# Fitting a nanobody to a Treponema Hpt domain

A methionine sits in a loop of the Hpt domain protein from Treponema, offering a flexible, greasy side chain beside helices that mix leucines with polar residues. This surface is the target for our nanobody.

Target sequence: MPRSILNTVSGLDMLSGDTELYETLVDSFFAENVNDKAHFASLAENATQDKGFVSFVHKTKGSAGQIGCEALYDAALALESVLRGKEAGNEAALTRVFFKIYDETFSALRQYRKRI

Starting nanobody: ELQLVESGGGLVQAGGSLTVSCAASGFTISDVLMGWSRQAPGKERELVAAIAVGGLKIYADTVKGRFTISRDNAKNTLYLQMNSLKPEDTAMYYCAAFAADPDDDDNRPRTYWGQGTQVTVSG

The two are predicted to dock like this:
Amino acid sequence: MPRSILNTVSGLDMLSGDTELYETLVDSFFAENVNDKAHFASLAENATQDKGFVSFVHKTKGSAGQIGCEALYDAALALESVLRGKEAGNEAALTRVFFKIYDETFSALRQYRKRI
Amino acid sequence: ELQLVESGGGLVQAGGSLTVSCAASGFTISDVLMGWSRQAPGKERELVAAIAVGGLKIYADTVKGRFTISRDNAKNTLYLQMNSLKPEDTAMYYCAAFAADPDDDDNRPRTYWGQGTQVTVSG
Repeated sequence: MPRSILNTVSGLDMLSGDTELYETLVDSFFAENVNDKAHFASLAENATQDKGFVSFVHKTKGSAGQIGCEALYDAALALESVLRGKEAGNEAALTRVFFKIYDETFSALRQYRKRI
Repeated sequence: ELQLVESGGGLVQAGGSLTVSCAASGFTISDVLMGWSRQAPGKERELVAAIAVGGLKIYADTVKGRFTISRDNAKNTLYLQMNSLKPEDTAMYYCAAFAADPDDDDNRPRTYWGQGTQVTVSG
């Protein structure tokens, strides 16, 4: 079940509400992930055949979790579980959902960043 | 089960150095936001340093240039190297992880704390 696209309250929890530190983590997420995301998104469902894709999904899960991107975290977890053979599932469908939620998450993070 | 065990605290003279360690089990420390917070008597717990999933290190202004956070992924252990210690650094130092417990059906990350290790700076 999908959760919120962005829960900034959760993402600020360990940072004691320091919005400047939170923005630093958000900027790090953009810097670390945007090029890899563009690469794998260009492959669409063929991304599952690239040996680096599981690592990218895993890294996205961790990065999403630390900044409160709950829906992206869940989509990454579900996809990773299937790619690693821990759960049965449709890799192509889960990959499409993952990228859709990724795009929604980036949009929400950009809006958050602009308001401050 | 998710556990954080701090060690390495002790008594040190002002100007001295000390490294505290946090052994983690039940999760991989490089997958989550890890950090150190401290609490002095009569004060609220404050963030000292954090290390993000991608390796970005974050420090409170009061410790910048003196403290270094690091992790050893092979040992699943977080470190805080403290140099140029001052009496005001005296506190209980807590390891923290912002993680989801794999034994929890909820998948919600939350902050987990160790029991703490005492650092006392005299003099």

All structures and outcomes here are computed predictions, and real binding may differ. Each variant adds mutations to the template, the best nanobody so far. Numbering is sequential along each chain, and residues belong to the nanobody unless marked as the target's.

## p.Val53Thr, p.Phe98Asp

Val53 in CDR2 touches target Gly62 and Gln66, while Phe98 in CDR3 lies against target Met14 and Gln66. What happens when both turn polar?

Result: The variant is predicted to bind worse and is set aside. Thr53 keeps a backbone hydrogen bond to target Gln66, but neither new residue packs against that glutamine, which may explain the loss.

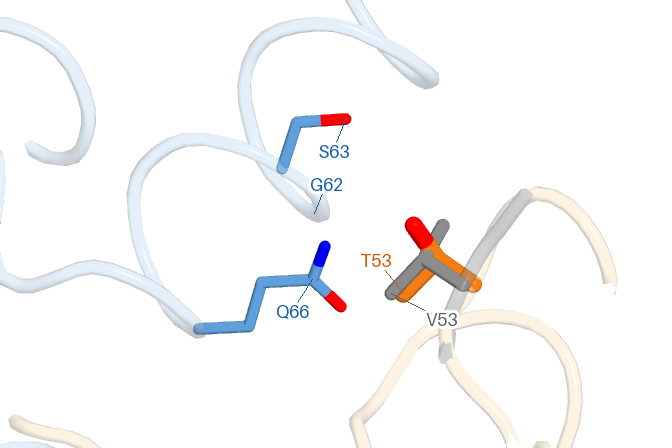
Mutation p.Val53Thr, old side chain gray and new orange, with target Gly62, Ser63 and Gln66 in blue. These views use one predicted model apiece and draw its polar contacts as dashes; the discussion ignores those that don't recur across predictions.

## p.Val53Thr, p.Ile58Leu, p.Asn107Lys

Ile58 in CDR2 touches target Leu21, and Asn107 in CDR3 makes a backbone hydrogen bond with target Arg3. How does Thr53 fare with leucine and lysine at these positions?

Result: The predicted effect is positive, and this becomes the template. Leu58 reaches target Leu21, Thr24 and Leu25, while Lys107 leans on target Leu77. Leucine branches farther from the backbone than isoleucine, which may suit this largely hydrophobic patch, though no mutation is tested alone.

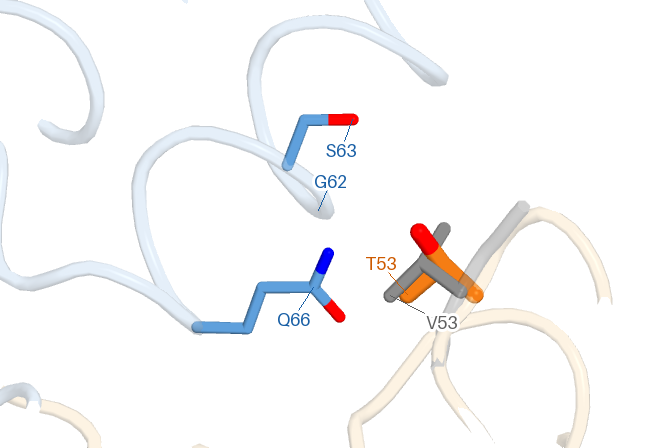
Mutation p.Val53Thr beside target Gly62, Ser63 and Gln66.

## p.Ala52Ser, p.Gly54Asn

In CDR2, Ala52 grazes target Leu25 and Gln66, and Gly54 hardly reaches target Glu32. What do polar side chains do here?

Result: The variant is predicted to bind more tightly, and both mutations carry forward. Ser52 remains peripheral, but Asn54 hydrogen-bonds to target Ser28 and Glu32. An amide can both donate and accept hydrogen bonds, plausibly matching this polar patch.

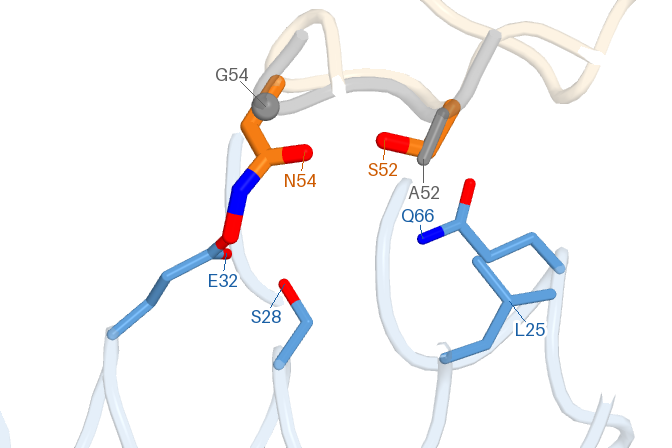
Mutations p.Gly54Asn and p.Ala52Ser with target Leu25, Ser28, Glu32 and Gln66.

## p.Asp31Glu, p.Ser52Arg, p.Asp106Arg

Asp31 in CDR1 hydrogen-bonds to target His58, Ser52 skims target Leu25 and Gln66, and Asp106 in CDR3 skims target Arg3. How do longer, charged side chains fare?

Result: Binding is far less likely by the model, which finds no reliable pose, so the template stays. Arg52 may be too large for its position.

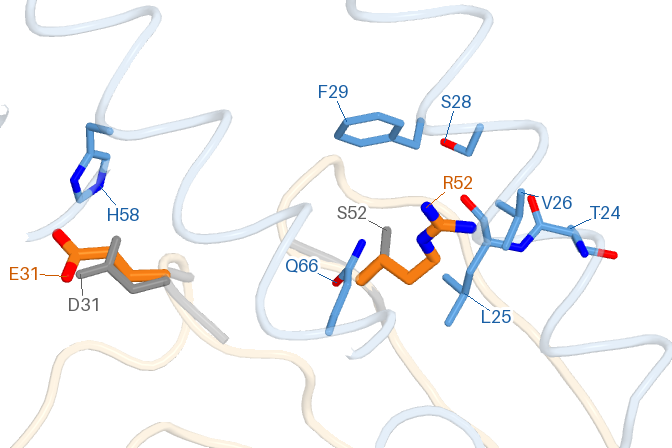
Mutations p.Ser52Arg and p.Asp31Glu overlaid on the template pose, near target Leu25, His58 and Gln66.

## p.Ala97Phe, p.Ala100Leu

In CDR3, Ala97 only brushes target Met14, as Ala100 does target Tyr73. Does hydrophobic bulk make a difference?

Result: The predicted effect is about neutral, and the template stands. Leu100 gains contact with target Arg3, Gly65, Gly68, Glu70 and Tyr73, but Ala96 leaves target Met14 and Lys107 leaves target Leu77. Gains and losses may cancel.

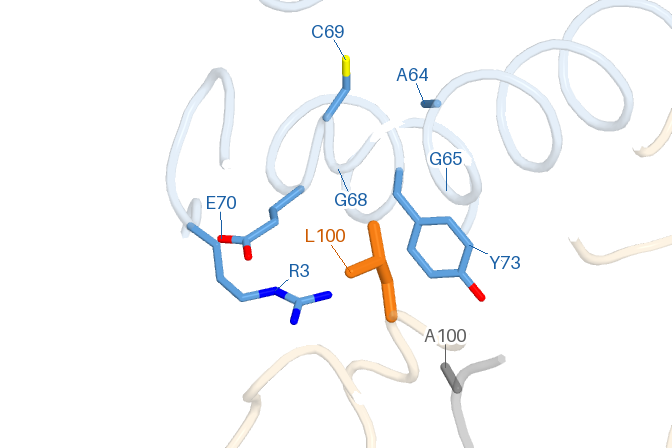
Mutation p.Ala100Leu near target Arg3, Glu70 and Tyr73, with the template overlaid on the new pose.

## p.Thr53Leu, p.Ala100Val

Thr53 rests on target Gly62, and Ala100 scarcely meets target Tyr73. What do the greasier leucine and valine bring?

Result: The variant is predicted to bind more weakly and is dropped. Leu53 adds packing on target Ser63 and Gln66, and Val100 on target Tyr73. However, Asn54 loses its hydrogen bond to target Ser28, perhaps displaced by its larger neighbour.

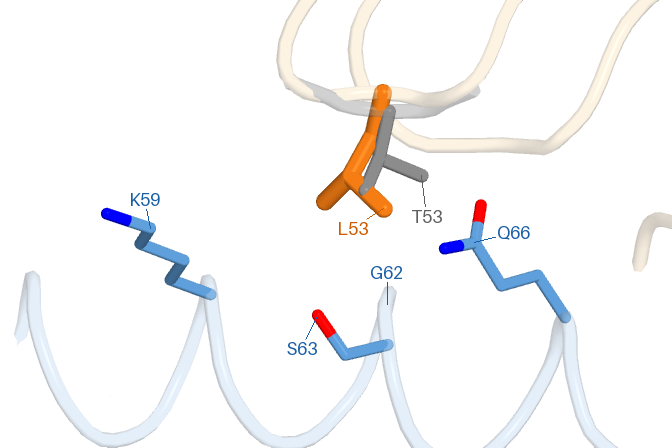
Mutation p.Thr53Leu against target Gly62, Ser63 and Gln66.

## p.Leu33His, p.Leu58Phe, p.Phe98Val

Leu33 in CDR1 nestles among target Met14, Leu25 and Gln66. Leu58 covers the target's Leu21 patch, and Phe98 meets target Met14, Gly65 and Gln66. What if histidine, phenylalanine and valine take over?

Result: The predicted effect is strongly negative, with no dependable pose, and the template holds. Polar histidine may sit poorly between hydrophobic side chains.

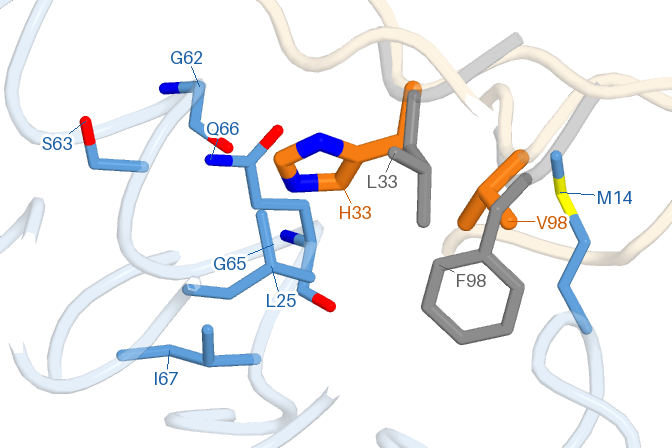
Mutations p.Leu33His and p.Phe98Val overlaid on the template pose, near target Met14, Leu25 and Gln66.

## p.Leu33Ile, p.Asn54Asp, p.Leu56Tyr

Leu33 touches target Met14, Asn54 bonds to target Ser28 and Glu32, and Leu56 in CDR2 grazes target Thr24. How do an isomer, an acid and an aromatic ring compare?

Result: The variant is predicted to bind far worse, cannot be placed confidently, and is discarded. Asp54 would face target Glu32, suggesting charge repulsion.

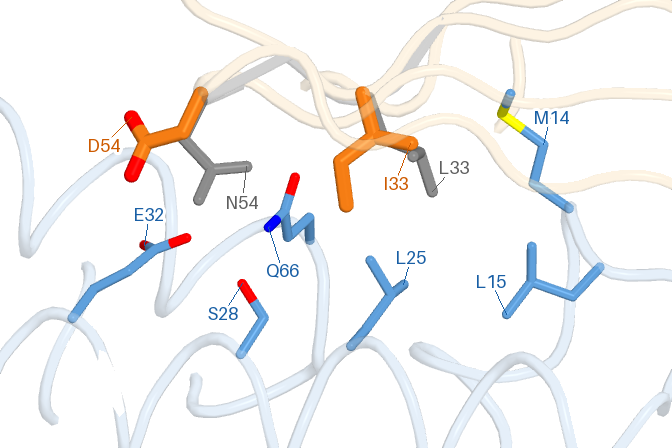
Mutations p.Leu33Ile and p.Asn54Asp overlaid on the template pose, near target Met14 and Glu32.

## p.Leu58Ile, p.Lys107Asn

Leu58 spans target Leu21, Thr24 and Leu25, and Lys107 touches target Leu77. What does restoring the starting residues do?

Result: Predicted binding is much weaker, so Leu58 and Lys107 stay. Ile58 loses target Thr24, and Asn107 only skims target Leu77. The pair appears important, although their shares cannot be separated.

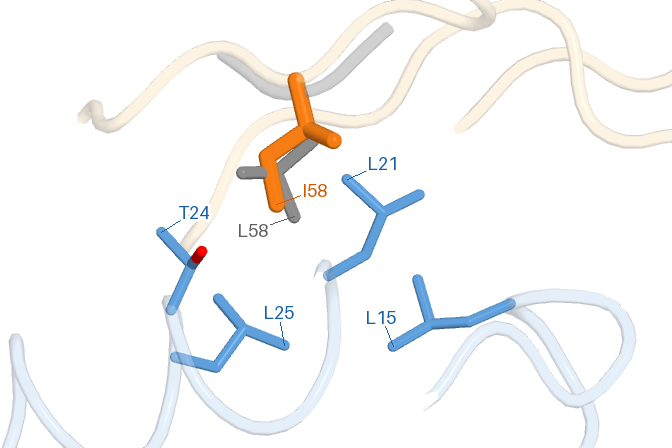
Mutation p.Leu58Ile beside target Leu21, Thr24 and Leu25.

## p.Asp31Lys, p.Leu33His, p.Arg108Gln

Asp31 bonds to target His58, Leu33 touches target Met14, and Arg108 in CDR3 forms a salt bridge with target Glu70 near target Arg3. What follows from a reversed charge, a histidine and a neutral glutamine?

Result: By the model, binding is much less likely, and the template remains. No convincing complex emerges, possibly because polar pairings and hydrophobic packing are disturbed together.

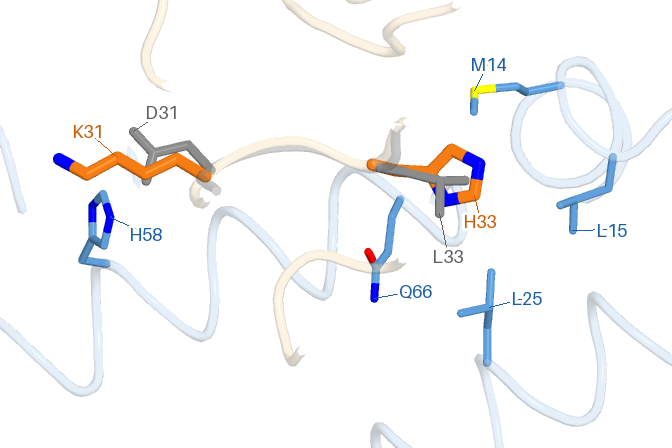
Mutations p.Leu33His and p.Asp31Lys overlaid on the template pose, near target Met14 and His58.

## p.Asn54Lys, p.Pro109Leu, p.Thr111Tyr

Asn54 bonds to target Ser28 and Glu32. In CDR3, Pro109 touches target Tyr73, and Thr111 hydrogen-bonds to target Asp13. What if all three grow?

Result: The predicted effect is sharply negative, and nothing carries forward. Lysine could in principle pair with target Glu32, but without a trustworthy pose, contacts cannot explain the outcome.

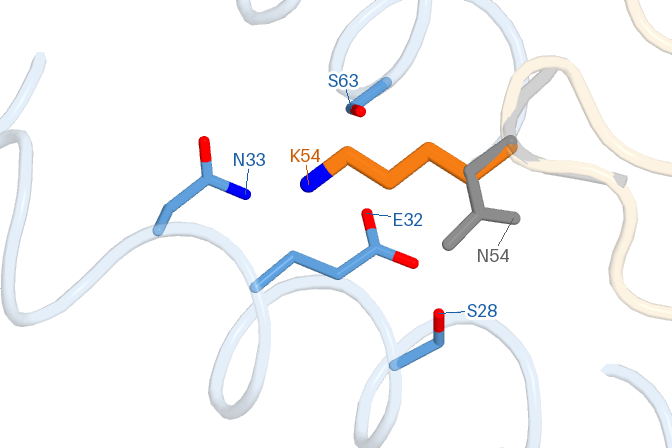
Mutation p.Asn54Lys overlaid on the template pose, near target Ser28 and Glu32.

## p.Phe98Asp, p.Pro109Val, p.Thr111Leu

Phe98 meets target Met14, Gly65 and Gln66, Pro109 meets target Tyr73, and Thr111 meets target Asp13 and Met14. How does aspartate fare alongside valine and leucine?

Result: The variant is predicted to bind better and becomes the template. Asp98 keeps only target Met14, Val109 keeps target Tyr73, and Leu111 packs against target Asp13 and Met14 without the hydrogen bond. Leucine may cover the methionine better, but the contacts offer no clear explanation.

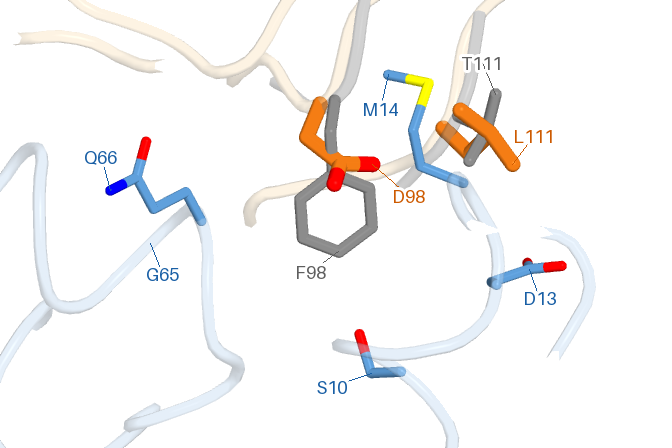
Mutations p.Phe98Asp and p.Thr111Leu with target Asp13, Met14 and Gln66.

## p.Leu33Val, p.Asn54Asp, p.Arg108Lys

Leu33 reaches target Met14 and Leu25, Asn54 bonds to target Glu32, and Arg108 lies against target Arg3. What happens with a close chemical relative of each?

Result: Modelled binding is far weaker and the pose uncertain, so the template stays. Valine may fall short of its partners, and aspartate may repel the glutamate.

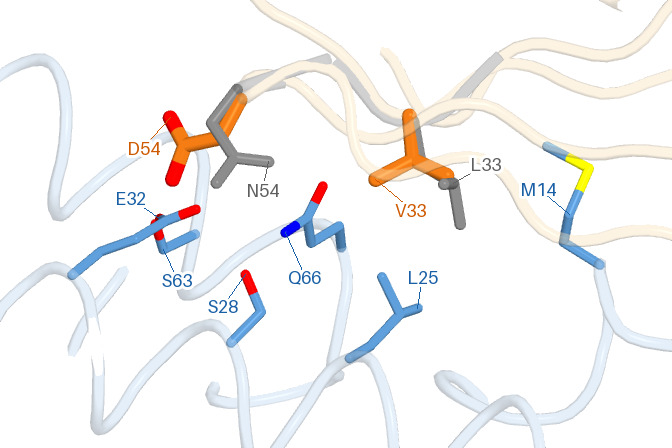
Mutations p.Leu33Val and p.Asn54Asp overlaid on the template pose, near target Met14, Leu25 and Glu32.

## p.Ala50Trp, p.Ala97Asn, p.Leu111Arg

Ala50 in CDR2 brushes target Leu15, Ala97 brushes target Met14, and Leu111 covers target Asp13 and Met14. How does this stretch receive tryptophan, asparagine and arginine?

Result: The variant is far less likely to bind, by the model, and is dropped. Its placement is unresolved; crowding by tryptophan or added polarity around the methionine could contribute.

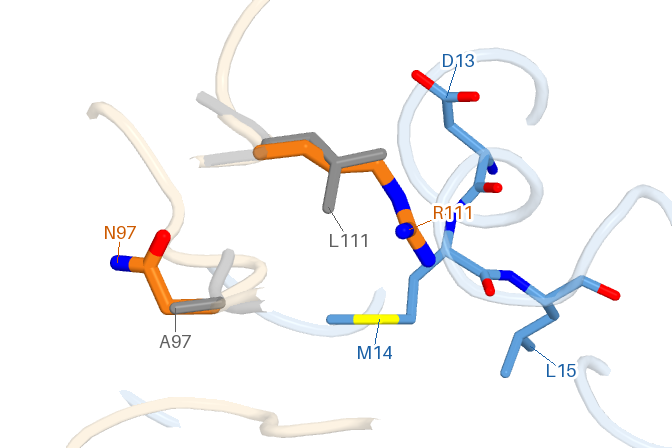
Mutations p.Leu111Arg and p.Ala97Asn overlaid on the template pose, near target Asp13, Met14 and Leu15.

## p.Leu33Asp, p.Gly35Val, p.Ala97Arg

Leu33 presses on target Met14, which Gly35 in CDR1 and Ala97 touch lightly. What do charges and a valine do here?

Result: The predicted effect is heavily negative, with no credible pose, and the template is kept. Burying charges beside methionine probably costs favourable interactions with water.

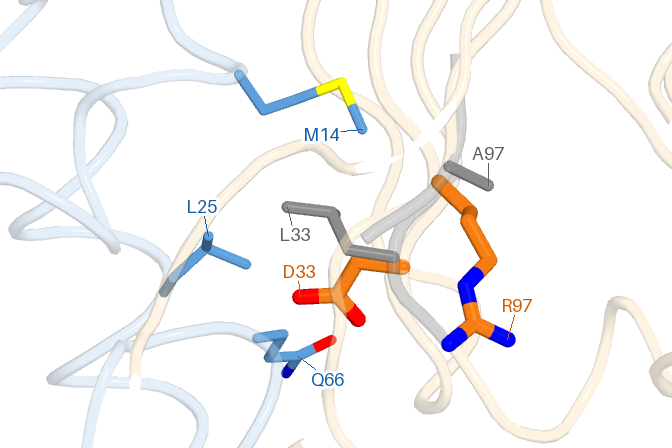
Mutations p.Leu33Asp and p.Ala97Arg overlaid on the template pose, near target Met14, Leu25 and Gln66.

## p.Leu33Ile, p.Thr53Tyr, p.Tyr59Leu

Leu33 contacts target Met14, Thr53 rests on target Gly62, and Tyr59 in CDR2 grazes target Leu21. What comes of isoleucine, tyrosine and leucine in their places?

Result: The variant is predicted to bind much worse and is not kept. The model settles on no firm arrangement; altered branching at 33 or bulk at 53 may be responsible.

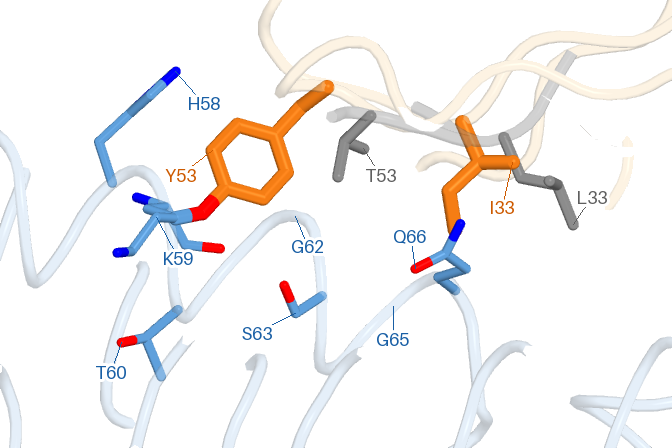
Mutations p.Thr53Tyr and p.Leu33Ile with target His58, Gly62 and Gln66.

## p.Thr53Phe, p.Asn54Ser, p.Leu58Ile

Thr53 touches target Gly62, Asn54 bridges target Ser28 and Glu32, and Leu58 spans target Leu21, Thr24 and Leu25. How does CDR2 respond to phenylalanine, serine and isoleucine?

Result: Predicted binding is weaker, leaving the template in place. Phe53 adds packing on target Lys59, Ser63 and Gln66, but Ser54 keeps only target Glu32 and Ile58 only target Leu21. The ring apparently cannot compensate.

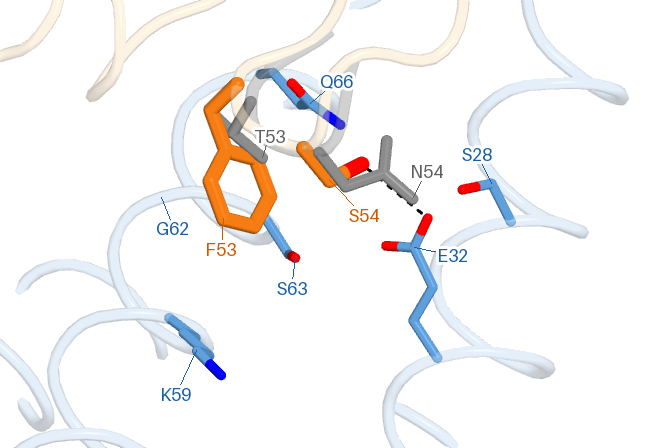
Mutations p.Thr53Phe and p.Asn54Ser with target Ser28, Glu32, Lys59 and Gln66.

## p.Gly35Trp, p.Asn54His

Gly35 hardly meets target Met14, while Asn54 bonds to target Ser28 and Glu32. What if both carry rings?

Result: The model finds binding far less likely and gives no secure pose, so the template stands. Tryptophan may need room that glycine's position lacks.

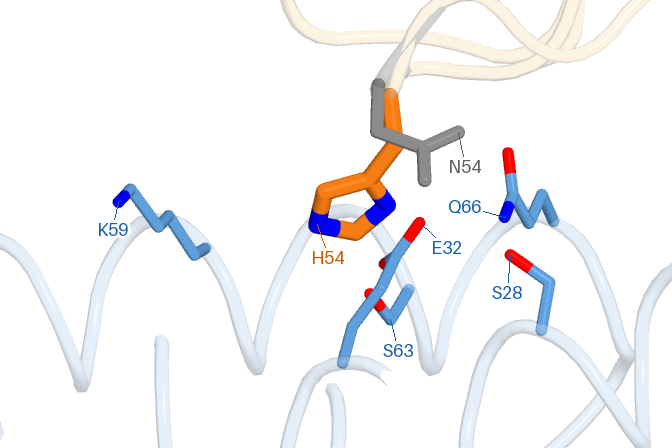
Mutation p.Asn54His overlaid on the template pose, near target Ser28 and Glu32.

## p.Gly35Glu, p.Leu56Ile, p.Arg108Lys

Gly35 lies near target Met14, Leu56 touches target Thr24, and Arg108 touches target Arg3. What does a glutamate do alongside two conservative swaps?

Result: The variant is predicted to bind far more weakly and is set aside. Its pose is unreliable, perhaps because Glu35 brings bulk and charge close to the methionine.

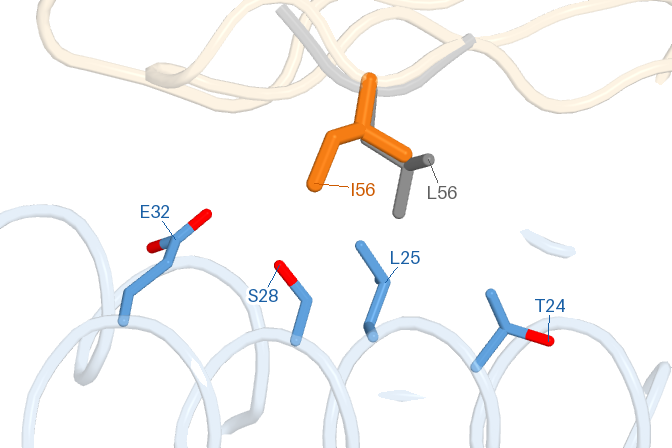
Mutation p.Leu56Ile overlaid on the template pose, near target Thr24 and Leu25.

## What this target wants

The best design carries p.Ala52Ser, p.Val53Thr, p.Gly54Asn, p.Ile58Leu, p.Phe98Asp, p.Asn107Lys, p.Pro109Val and p.Thr111Leu. It is predicted to bind far better than the start, with a confidently modelled interface.

Final nanobody: ELQLVESGGGLVQAGGSLTVSCAASGFTISDVLMGWSRQAPGKERELVAAISTNGLKLYADTVKGRFTISRDNAKNTLYLQMNSLKPEDTAMYYCAADAADPDDDDKRVRLYWGQGTQVTVSG

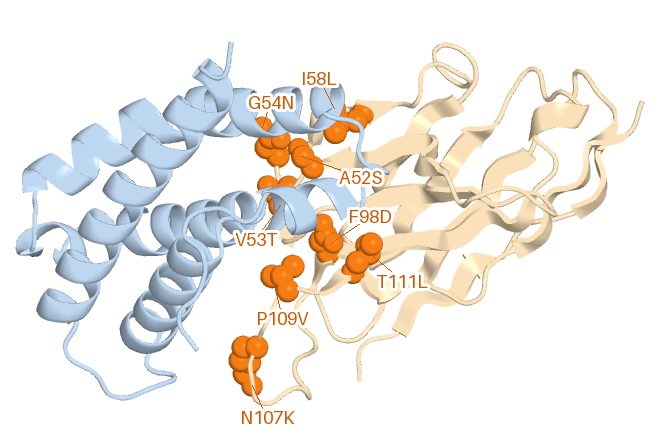
The final complex, target pale blue and nanobody pale orange, with side chains that differ from the start as orange spheres.

The predictions favor leucines on the target's hydrophobic surface: Leu33 and Leu111 around target Met14, framework Leu47 on target Leu15, and Leu58 across target Leu21, Thr24 and Leu25. Hydrogen bonds complete the fit, from Asn54 to target Ser28 and Glu32, from Asp31 to target His58, and through the backbone between compact Thr53 and target Gln66. In CDR3, Lys107 and Val109 rest on target Leu77 and Tyr73.

The predictions disfavor variants that replace Leu33 or Asn54, enlarge Gly35, put a bulky residue at 53 or return to isoleucine at 58. These lessons come from combined mutations, so context matters: Thr53 and Asp98 each appear in both a predicted loss and a predicted gain. Added packing seems to help little when it costs contacts already in place.